Designing an antibody against the Caul_0045 dioxygenase domain

The surface this antibody covers is a patchwork of loops, strands and a short helix, with a run of acidic side chains, a few basic ones and small hydrophobic patches. It belongs to the Fe2OG dioxygenase domain of the PKHD-type hydroxylase Caul_0045, from Caulobacter sp.

Target sequence: TILSPLFNRYGVGMGFGDHVDNSVRRDPVTGQTLRTDLSITVFLSDPDDYDGGELVVEDAYGSHLVKLAAGAAILYPASSLHHVTEVTRGVRTASFFWIQS

Starting antibody Fv: VH: QVQLQQSGAELVKPGASVKLSCTPSGFTSPYYYIQWVKQRPEQGLEWIGRIQIYSGRTKYDPKFQGKATITADTSSNTAYLQLSSLTSEDTAVYYCASLSDYNPSTSAFAYWGQGTTVTVSS VL: DIEMTQSPSSLGVSVGEKVTMSCKSSQNLVNEYNQKNFLAWYQQKPGQSPKLLIYWASNRESGVPDRFTGTGSGTDFTLTISSVKAEDLAVYYCQQSLEYPFTFGAGTKLELK

This is the structural model for those sequences.
């Protein structure tokens, strides 16, 4: 089961600090409440078109800096500590949503 | 106090290659970018490109494609600028620079290395 | 590429005089997300690395004396030194950082009479 996607667009000065995602979410489209087991980020901007805006995910093996090609996605545990580094040039566009596995 | 320490002066022959280094210290975040800037004698400043040391991701001014290669070594926290097929046009001072540690969204080069002089001489 | 044009190329002044120099860009330098002009000014004294003076067209970097003032927006920018000191002998560069490749003006050389 997949919750409805959200979108964001970060310009210069924008980012998101360290956090974990909520473990339970209500889908605003269906009204259904779901356990959020996995977080997914789909990168929608070409990585060469912006500086910063990297997704940093902590897991058992360390910190991982993620900045993928437009159209590519990464899945990670919703319980993982993560943040998005500040954009310093260009625009980062991404889609994000959650999956009950 | 961010500091950018560059390697020493180089005297090289035409046709050779040279590799310059820049070692930053004092940043609070590891995700910063190192910029490379060329200054020929009695001439202005030219941006060559930049690298994020942590990821190795680079960007170049197209006119330096093929001349300059920017790399990094995360274990030594050092950025490198390699210049190939040297000619007299490559005689210059080469600077590394970076954005502000606490306010990088200014996009201004707040910190500069001391510069490395490269002299290409027959 | 965004072209940066500085004028004059050199300027002779006496200590205590007011100095104004110009920087023009071939494109508007306003970033639409924060409404700042991505224009910086640098001072380079003989034998030294460039030093950041002004960012976002008008904000002084920490430690820069009040006599240095950046003004302008869009495509026209000005650096003013209200009362020149002997230590201000340098070349002054403007630079845009709105888009790659980042580009610099050719510089204005300040010479003391």

Every structure and shift in binding described here is computed, not measured. Numbering runs sequentially along each chain, and residues without a heavy-chain or light-chain label belong to the target. Each mutant is made from, and compared with, the best design so far, called the working design.

1. Light-chain Tyr33 hydrogen-bonds to target Arg9 and rests against Gly11 and Val91, while light-chain Phe102 lies against Arg89. After light-chain Y33F/F102N, how well does the antibody bind? Prediction: probably better, and this becomes the working design. Light-chain Phe33 loses the hydrogen bond but spreads across Arg9, Tyr10, Gly11, Met14 and Val91, and light-chain Asn102 hydrogen-bonds to Arg89. Salt bridges also appear from heavy-chain Lys59 to Asp49 and from light-chain Glu32 to Arg9. Broader packing, a polar partner for Arg89, or both may be responsible.

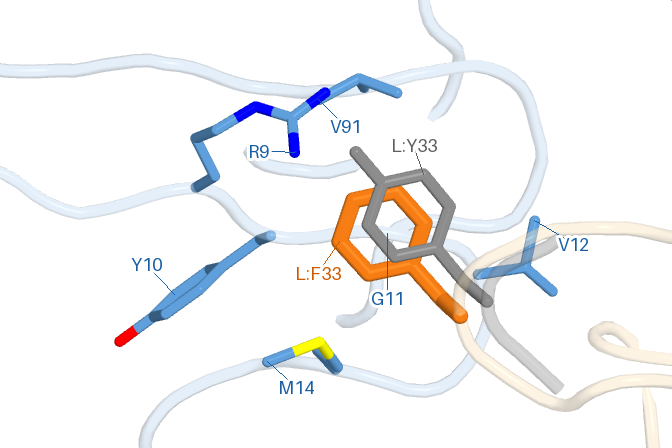
Light-chain Y33F near target Arg9, Met14 and Val91, with the old side chain gray, the new one orange and target residues blue. The close-ups each come from a single predicted structure, whose polar contacts are dashed; the discussion ignores those that don't recur across predictions.

2. Heavy-chain Ser105 grazes target Val12, Gly13 and Glu86; light-chain Tyr100 hydrogen-bonds to Asp51 and leans on Arg89. What should we expect of heavy-chain S105M/light-chain Y100H? Prediction: probably diminished binding. The methionine meets Gly13, and the histidine hydrogen-bonds to Arg89 but leaves Asp51. Light-chain backbone bonds to Arg89 also disappear, so the losses may outweigh the gains.

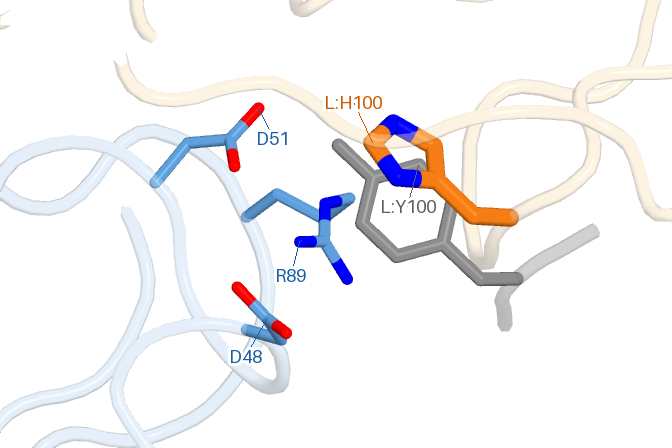
Light-chain Y100H with target Asp48, Asp51 and Arg89.

3. Heavy-chain Arg50 forms a salt bridge with target Asp51, while heavy-chain Ser105 only skims the surface. Which way, if any, would heavy-chain R50K/S105Y move binding? Prediction: sharply downward. The mutant cannot be placed reliably on the target, so its contacts are unknown. Lysine's shorter reach or tyrosine's bulk could be the cause.

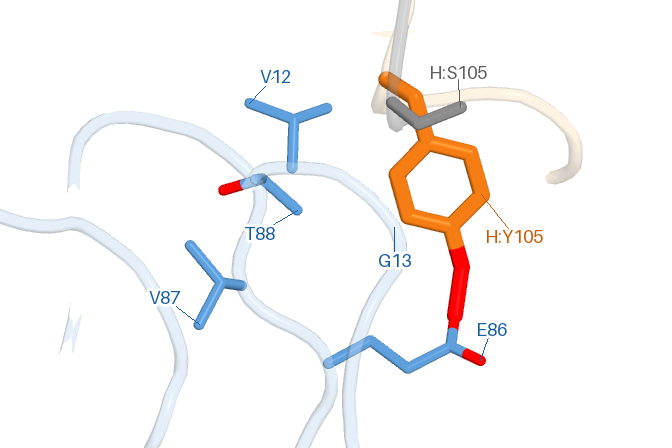
Heavy-chain S105Y with target Val12, Gly13 and Glu86.

4. Heavy-chain Tyr31 sits against target Leu65 and Thr85. Is it true, as a colleague might suggest, that heavy-chain Y31P binds more poorly? Prediction: yes, it does. Proline makes no lasting contact, although heavy-chain Tyr32 now reaches Leu65. Removing the aromatic ring, or constraining the loop's backbone, probably spoils the fit.

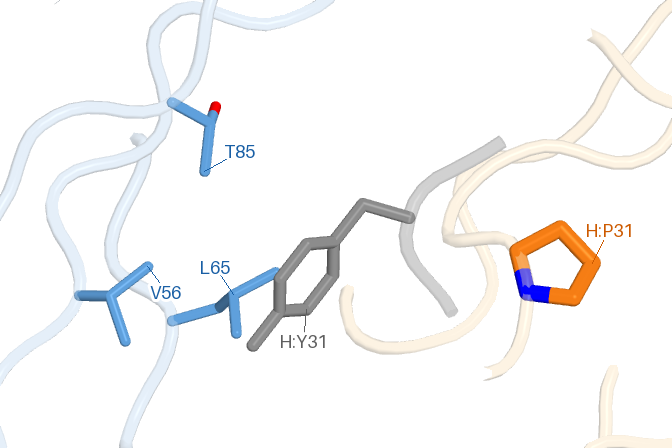
Heavy-chain Y31P with target Val56, Leu65 and Thr85.

5. Heavy-chain Tyr33 touches target Asp51 and hydrogen-bonds to Glu54, Lys67 and the Gly52 backbone; heavy-chain Arg50 pairs with Asp51. How well does the antibody bind after heavy-chain Y33R/R50T? Prediction: probably far less well. No trustworthy arrangement of the complex emerges. Presumably the new arginine cannot replace both the ring and the original salt bridge, even beside acidic residues.

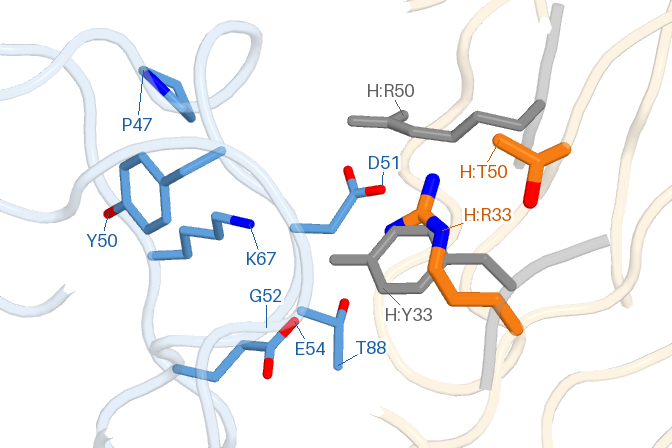
Heavy-chain Y33R/R50T with target Asp51, Gly52, Glu54 and Lys67.

6. Light-chain Phe33 covers the patch around target Met14 and Val91, and light-chain Phe38 touches Val12. What is the expected outcome of light-chain F33L/F38W? Prediction: probably weaker binding. Leucine keeps only Val91, tryptophan still meets Val12, and the salt bridges to Arg9 and Asp49 vanish. A flat ring seems to cover this patch better than leucine does, though the tryptophan may share the blame.

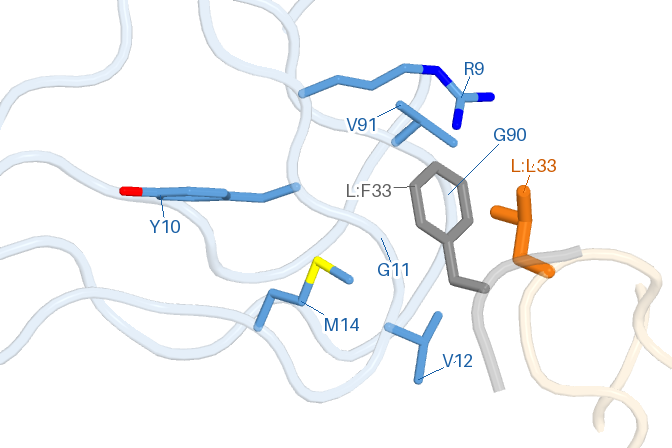
Light-chain F33L with target Tyr10, Met14 and Val91.

7. Light-chain Glu32 pairs with target Arg9, and light-chain Leu98 brushes Arg89. In what direction, if any, would light-chain E32D/L98E move binding? Prediction: it stays about where it is, and neither change is kept. The shorter aspartate loses Arg9, while the new glutamate hardly reaches Arg89. The Arg9 salt bridge may therefore contribute little.

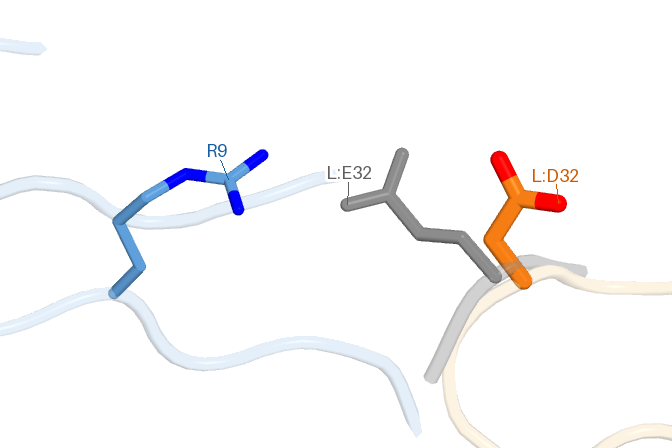
Light-chain E32D with target Arg9.

8. Heavy-chain Ser55 has no stable partner on the target, and heavy-chain Ser105 skims Val12, Gly13 and Glu86. Would a colleague be justified in expecting poorer binding from heavy-chain S55G/S105T? Prediction: no, binding is comparable, and the working design stands. Glycine grazes Leu65, and threonine settles against Val12 and Glu86. These contacts seem too modest to matter.

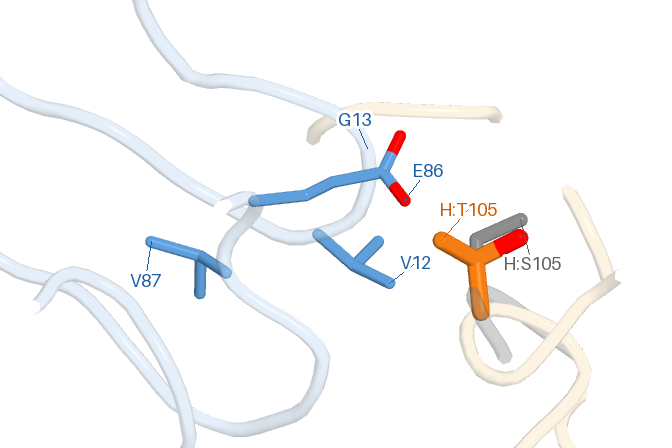
Heavy-chain S105T with target Val12, Gly13 and Glu86.

9. Heavy-chain Gln52 hydrogen-bonds to target Glu54, and light-chain Glu32 pairs with Arg9. After heavy-chain Q52R/light-chain E32D, how well does the antibody bind? Prediction: probably about as well as before, so neither change carries forward. Arginine forms a salt bridge with Glu54, but heavy-chain Tyr33 loses its bonds to Glu54 and Lys67, and the bridges to Arg9 and Asp49 go. Gains and losses plausibly cancel.

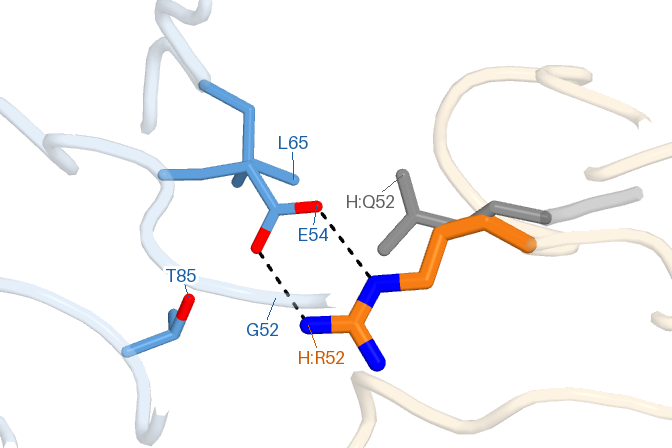
Heavy-chain Q52R with target Glu54, Leu65 and Thr85.

10. Heavy-chain Tyr54 rests on target Leu65, and light-chain Ser97 hydrogen-bonds through its backbone to Arg89. What should we expect of heavy-chain Y54I/light-chain S97N? Prediction: probably improved binding, and both changes enter the working design. Isoleucine only brushes Leu65, and asparagine keeps the backbone bond. Heavy-chain Lys59 gains a bond to the Asp48 backbone, while heavy-chain Tyr33 loses its bond to Lys67. These contacts do not readily explain the improvement.

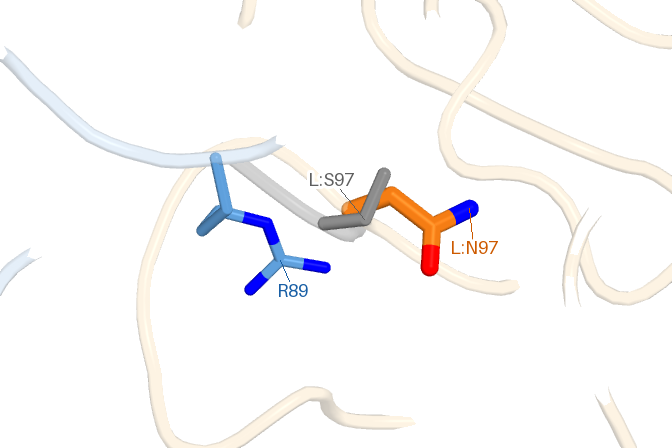
Light-chain S97N with target Arg89.

11. Heavy-chain Leu99 just reaches target Thr88; light-chain Tyr100 lies against Asp51 and Arg89, hydrogen-bonding to the former. Which way, if any, would heavy-chain L99V/light-chain Y100A move binding? Prediction: steeply downward. Valine makes no lasting contact, and alanine touches Arg89 but not Asp51. Arg89 also loses its hydrogen bonds to light-chain Asn97 and light-chain Asn102, and sits near the like charge of heavy-chain Arg50. The tyrosine probably organizes this cluster, though its effect is not isolated here.

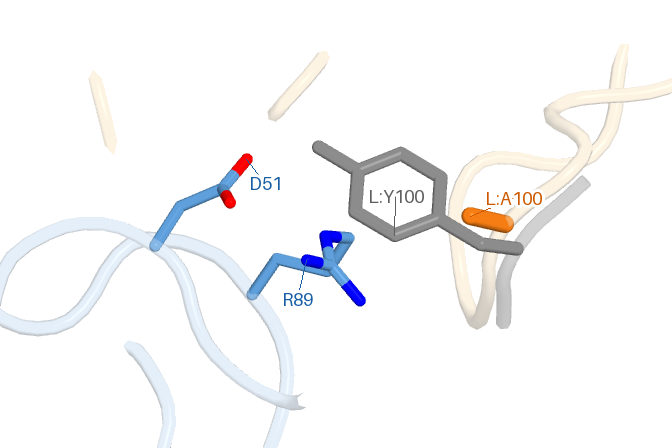
Light-chain Y100A with target Asp51 and Arg89.

12. Heavy-chain Thr58 makes glancing contact with target Asp48, as light-chain Leu98 does with Arg89. Suppose a colleague says heavy-chain T58G/light-chain L98I binds more poorly: do you agree? Prediction: binding is comparable, and the changes are set aside. Neither new residue holds on to the target, which suggests that the original contacts count for little.

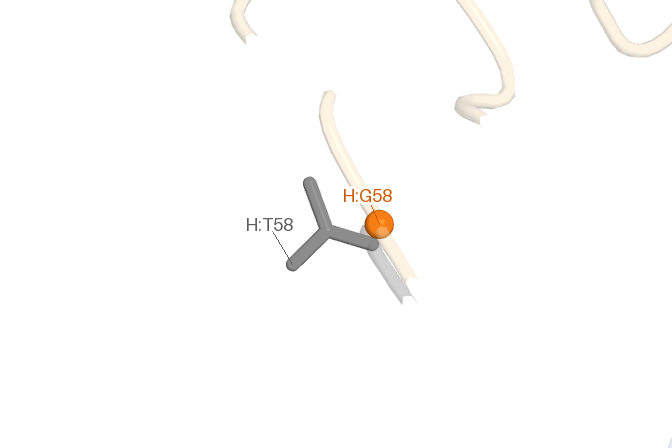
Heavy-chain T58G, with no target residue close enough to draw.

13. Light-chain Asn102 hydrogen-bonds to target Arg89. How well does the antibody bind after light-chain N102D? Prediction: probably better, and the mutant becomes the working design. The hydrogen bond becomes a salt bridge, with other contacts unchanged. Aspartate is nearly the same shape as asparagine, so this lone change points to the negative charge beside Arg89 as the benefit.

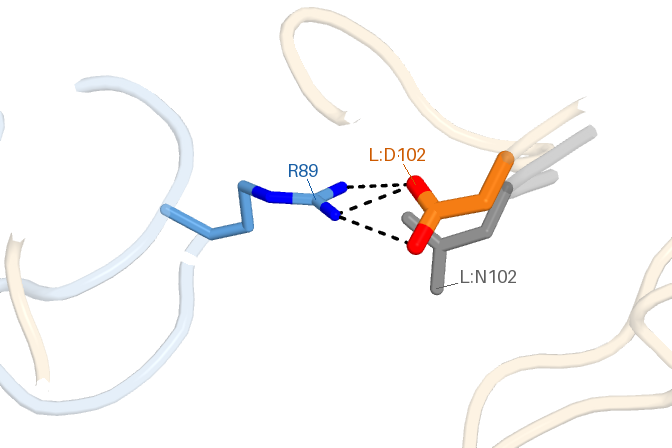
Light-chain N102D with target Arg89.

14. Heavy-chain Ile54 brushes target Leu65, and heavy-chain Ser107 hydrogen-bonds to the Thr88 backbone. What is the expected outcome of heavy-chain I54L/S107K? Prediction: probably much diminished binding. Leucine settles on Leu65, while lysine keeps the backbone bond and presses against Thr88 and Arg89. Placing a positive charge beside Arg89 is the likely problem despite the added packing, although the leucine cannot be cleared.

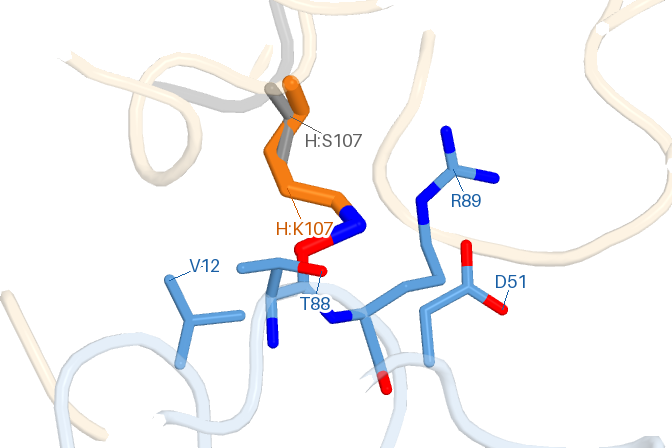
Heavy-chain S107K with target Thr88 and Arg89.

15. Heavy-chain Arg57 lies along target Pro47 and Lys67, bonding to the latter's backbone; the backbone of light-chain Asn97 bonds to Arg89. In what direction, if any, would heavy-chain R57Y/light-chain N97W move binding? Prediction: downward. Both replacements preserve those contacts, and tryptophan adds packing against Arg89. Hydrogen bonds appear elsewhere, while light-chain Tyr100 stops leaning on Asp51. The contacts give no clear explanation.

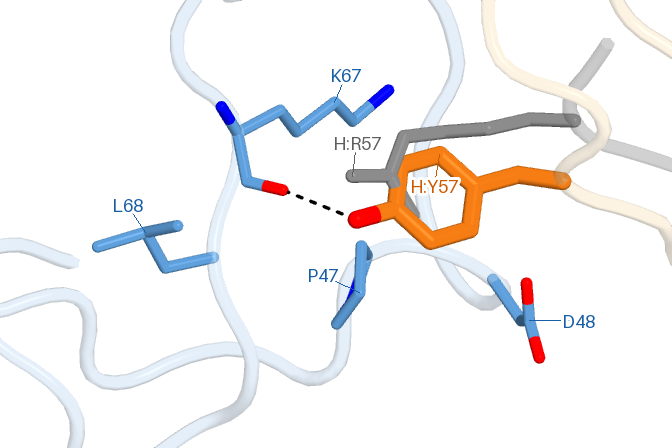
Heavy-chain R57Y with target Pro47, Asp48 and Lys67.

16. Heavy-chain Tyr31 still rests on target Leu65 and Thr85. Is it true, as a colleague might claim, that heavy-chain Y31F binds more poorly? Prediction: yes, binding weakens. Phenylalanine keeps both partners and adds Val56, but amid other shifts, heavy-chain Gln52 loses its bond to Glu54 and heavy-chain Lys59 its bridge to Asp49. The hydroxyl seems to matter, perhaps indirectly, since it has no evident hydrogen bond to the target.

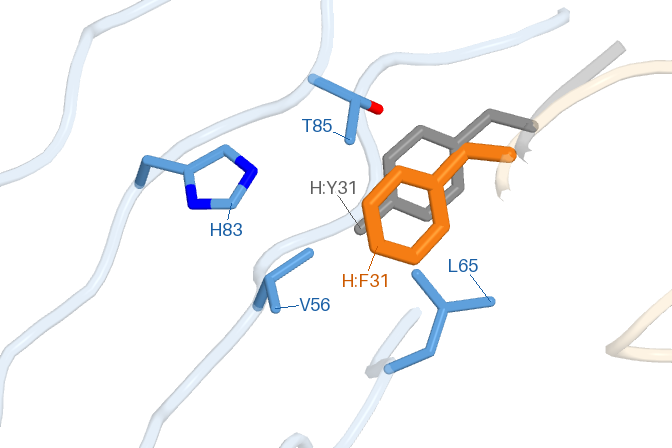
Heavy-chain Y31F with target Val56, Leu65 and Thr85.

17. Heavy-chain Ile54 has only faint contact with target Leu65. After heavy-chain I54W, how well does the antibody bind? Prediction: probably less well. Tryptophan lies against Glu54 and Leu65 and hydrogen-bonds to Glu54, so the contacts alone do not explain the decline. Accommodating the large ring, or shielding the glutamate from water, may carry a cost.

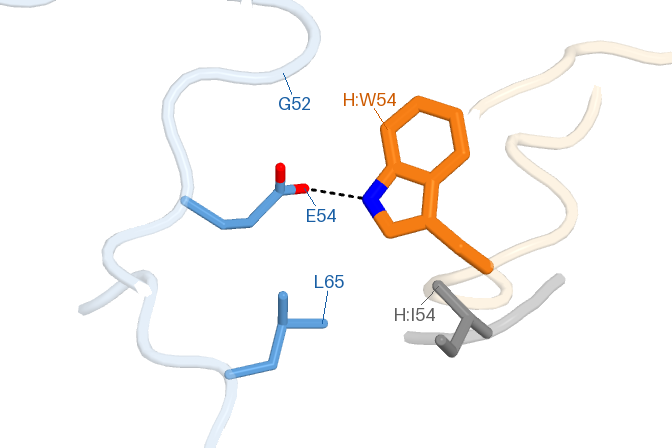
Heavy-chain I54W with target Gly52, Glu54 and Leu65.

18. Heavy-chain Tyr33 touches target Asp51 and bonds to the Gly52 backbone; light-chain Phe33 covers Tyr10, Gly11, Met14 and Val91. What should we expect of heavy-chain Y33S/light-chain F33M? Prediction: probably diminished binding. Serine makes no lasting contact, methionine keeps only Gly11 and Val91, and the bridges to Arg9 and Asp49 disappear. Losing either ring could account for the result.

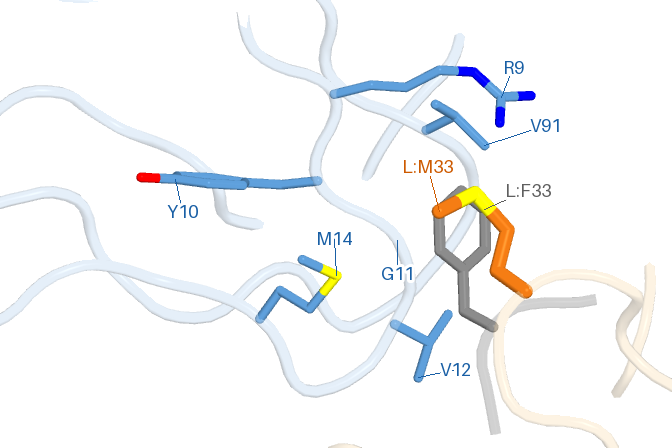
Light-chain F33M with target Tyr10, Gly11, Met14 and Val91.

The best design overall combines heavy-chain Y54I with light-chain Y33F/S97N/F102D. It is predicted to bind far better than the starting antibody, and its interface is modelled with moderate confidence.

Final sequence: VH: QVQLQQSGAELVKPGASVKLSCTPSGFTSPYYYIQWVKQRPEQGLEWIGRIQIISGRTKYDPKFQGKATITADTSSNTAYLQLSSLTSEDTAVYYCASLSDYNPSTSAFAYWGQGTTVTVSS VL: DIEMTQSPSSLGVSVGEKVTMSCKSSQNLVNEFNQKNFLAWYQQKPGQSPKLLIYWASNRESGVPDRFTGTGSGTDFTLTISSVKAEDLAVYYCQQNLEYPDTFGAGTKLELK

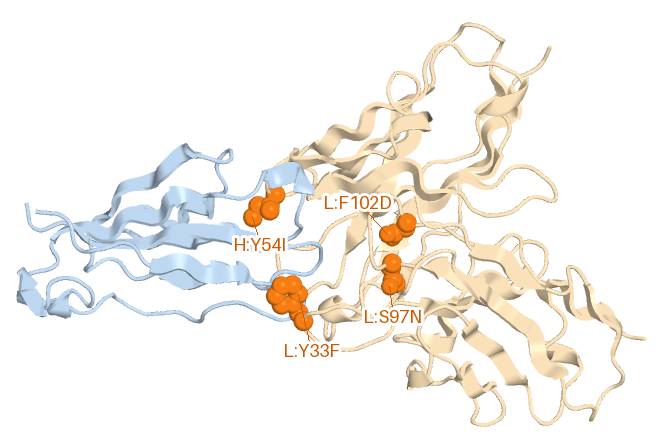
The whole final complex, with the target pale blue, the antibody pale orange and side chains that differ from the start as orange spheres.

What, then, does this target want? The predictions favor complementary partners for target Asp51 and Arg89: arginine at heavy-chain 50, aspartate at light-chain 102, and a tyrosine touching both target residues from light-chain 100. Around them, they favor phenylalanine at light-chain 33 over the Met14 and Val91 patch, tyrosines at heavy-chain 31 and heavy-chain 33, and a small, neutral hydrogen-bonding residue at heavy-chain 107. Heavy-chain Ile54 and light-chain Asn97 are favored as a pair. Only light-chain 102, heavy-chain 31 and heavy-chain 54 are tested by lone changes, so the other preferences are less certain.

The predictions argue against adding positive charge near Arg89, stripping away the favored rings, removing the hydroxyl of heavy-chain Tyr31, or putting tryptophan at heavy-chain 54. Extra contacts alone do not ensure better predicted binding; the clearest gain comes from matching a charge where the side chain already fits.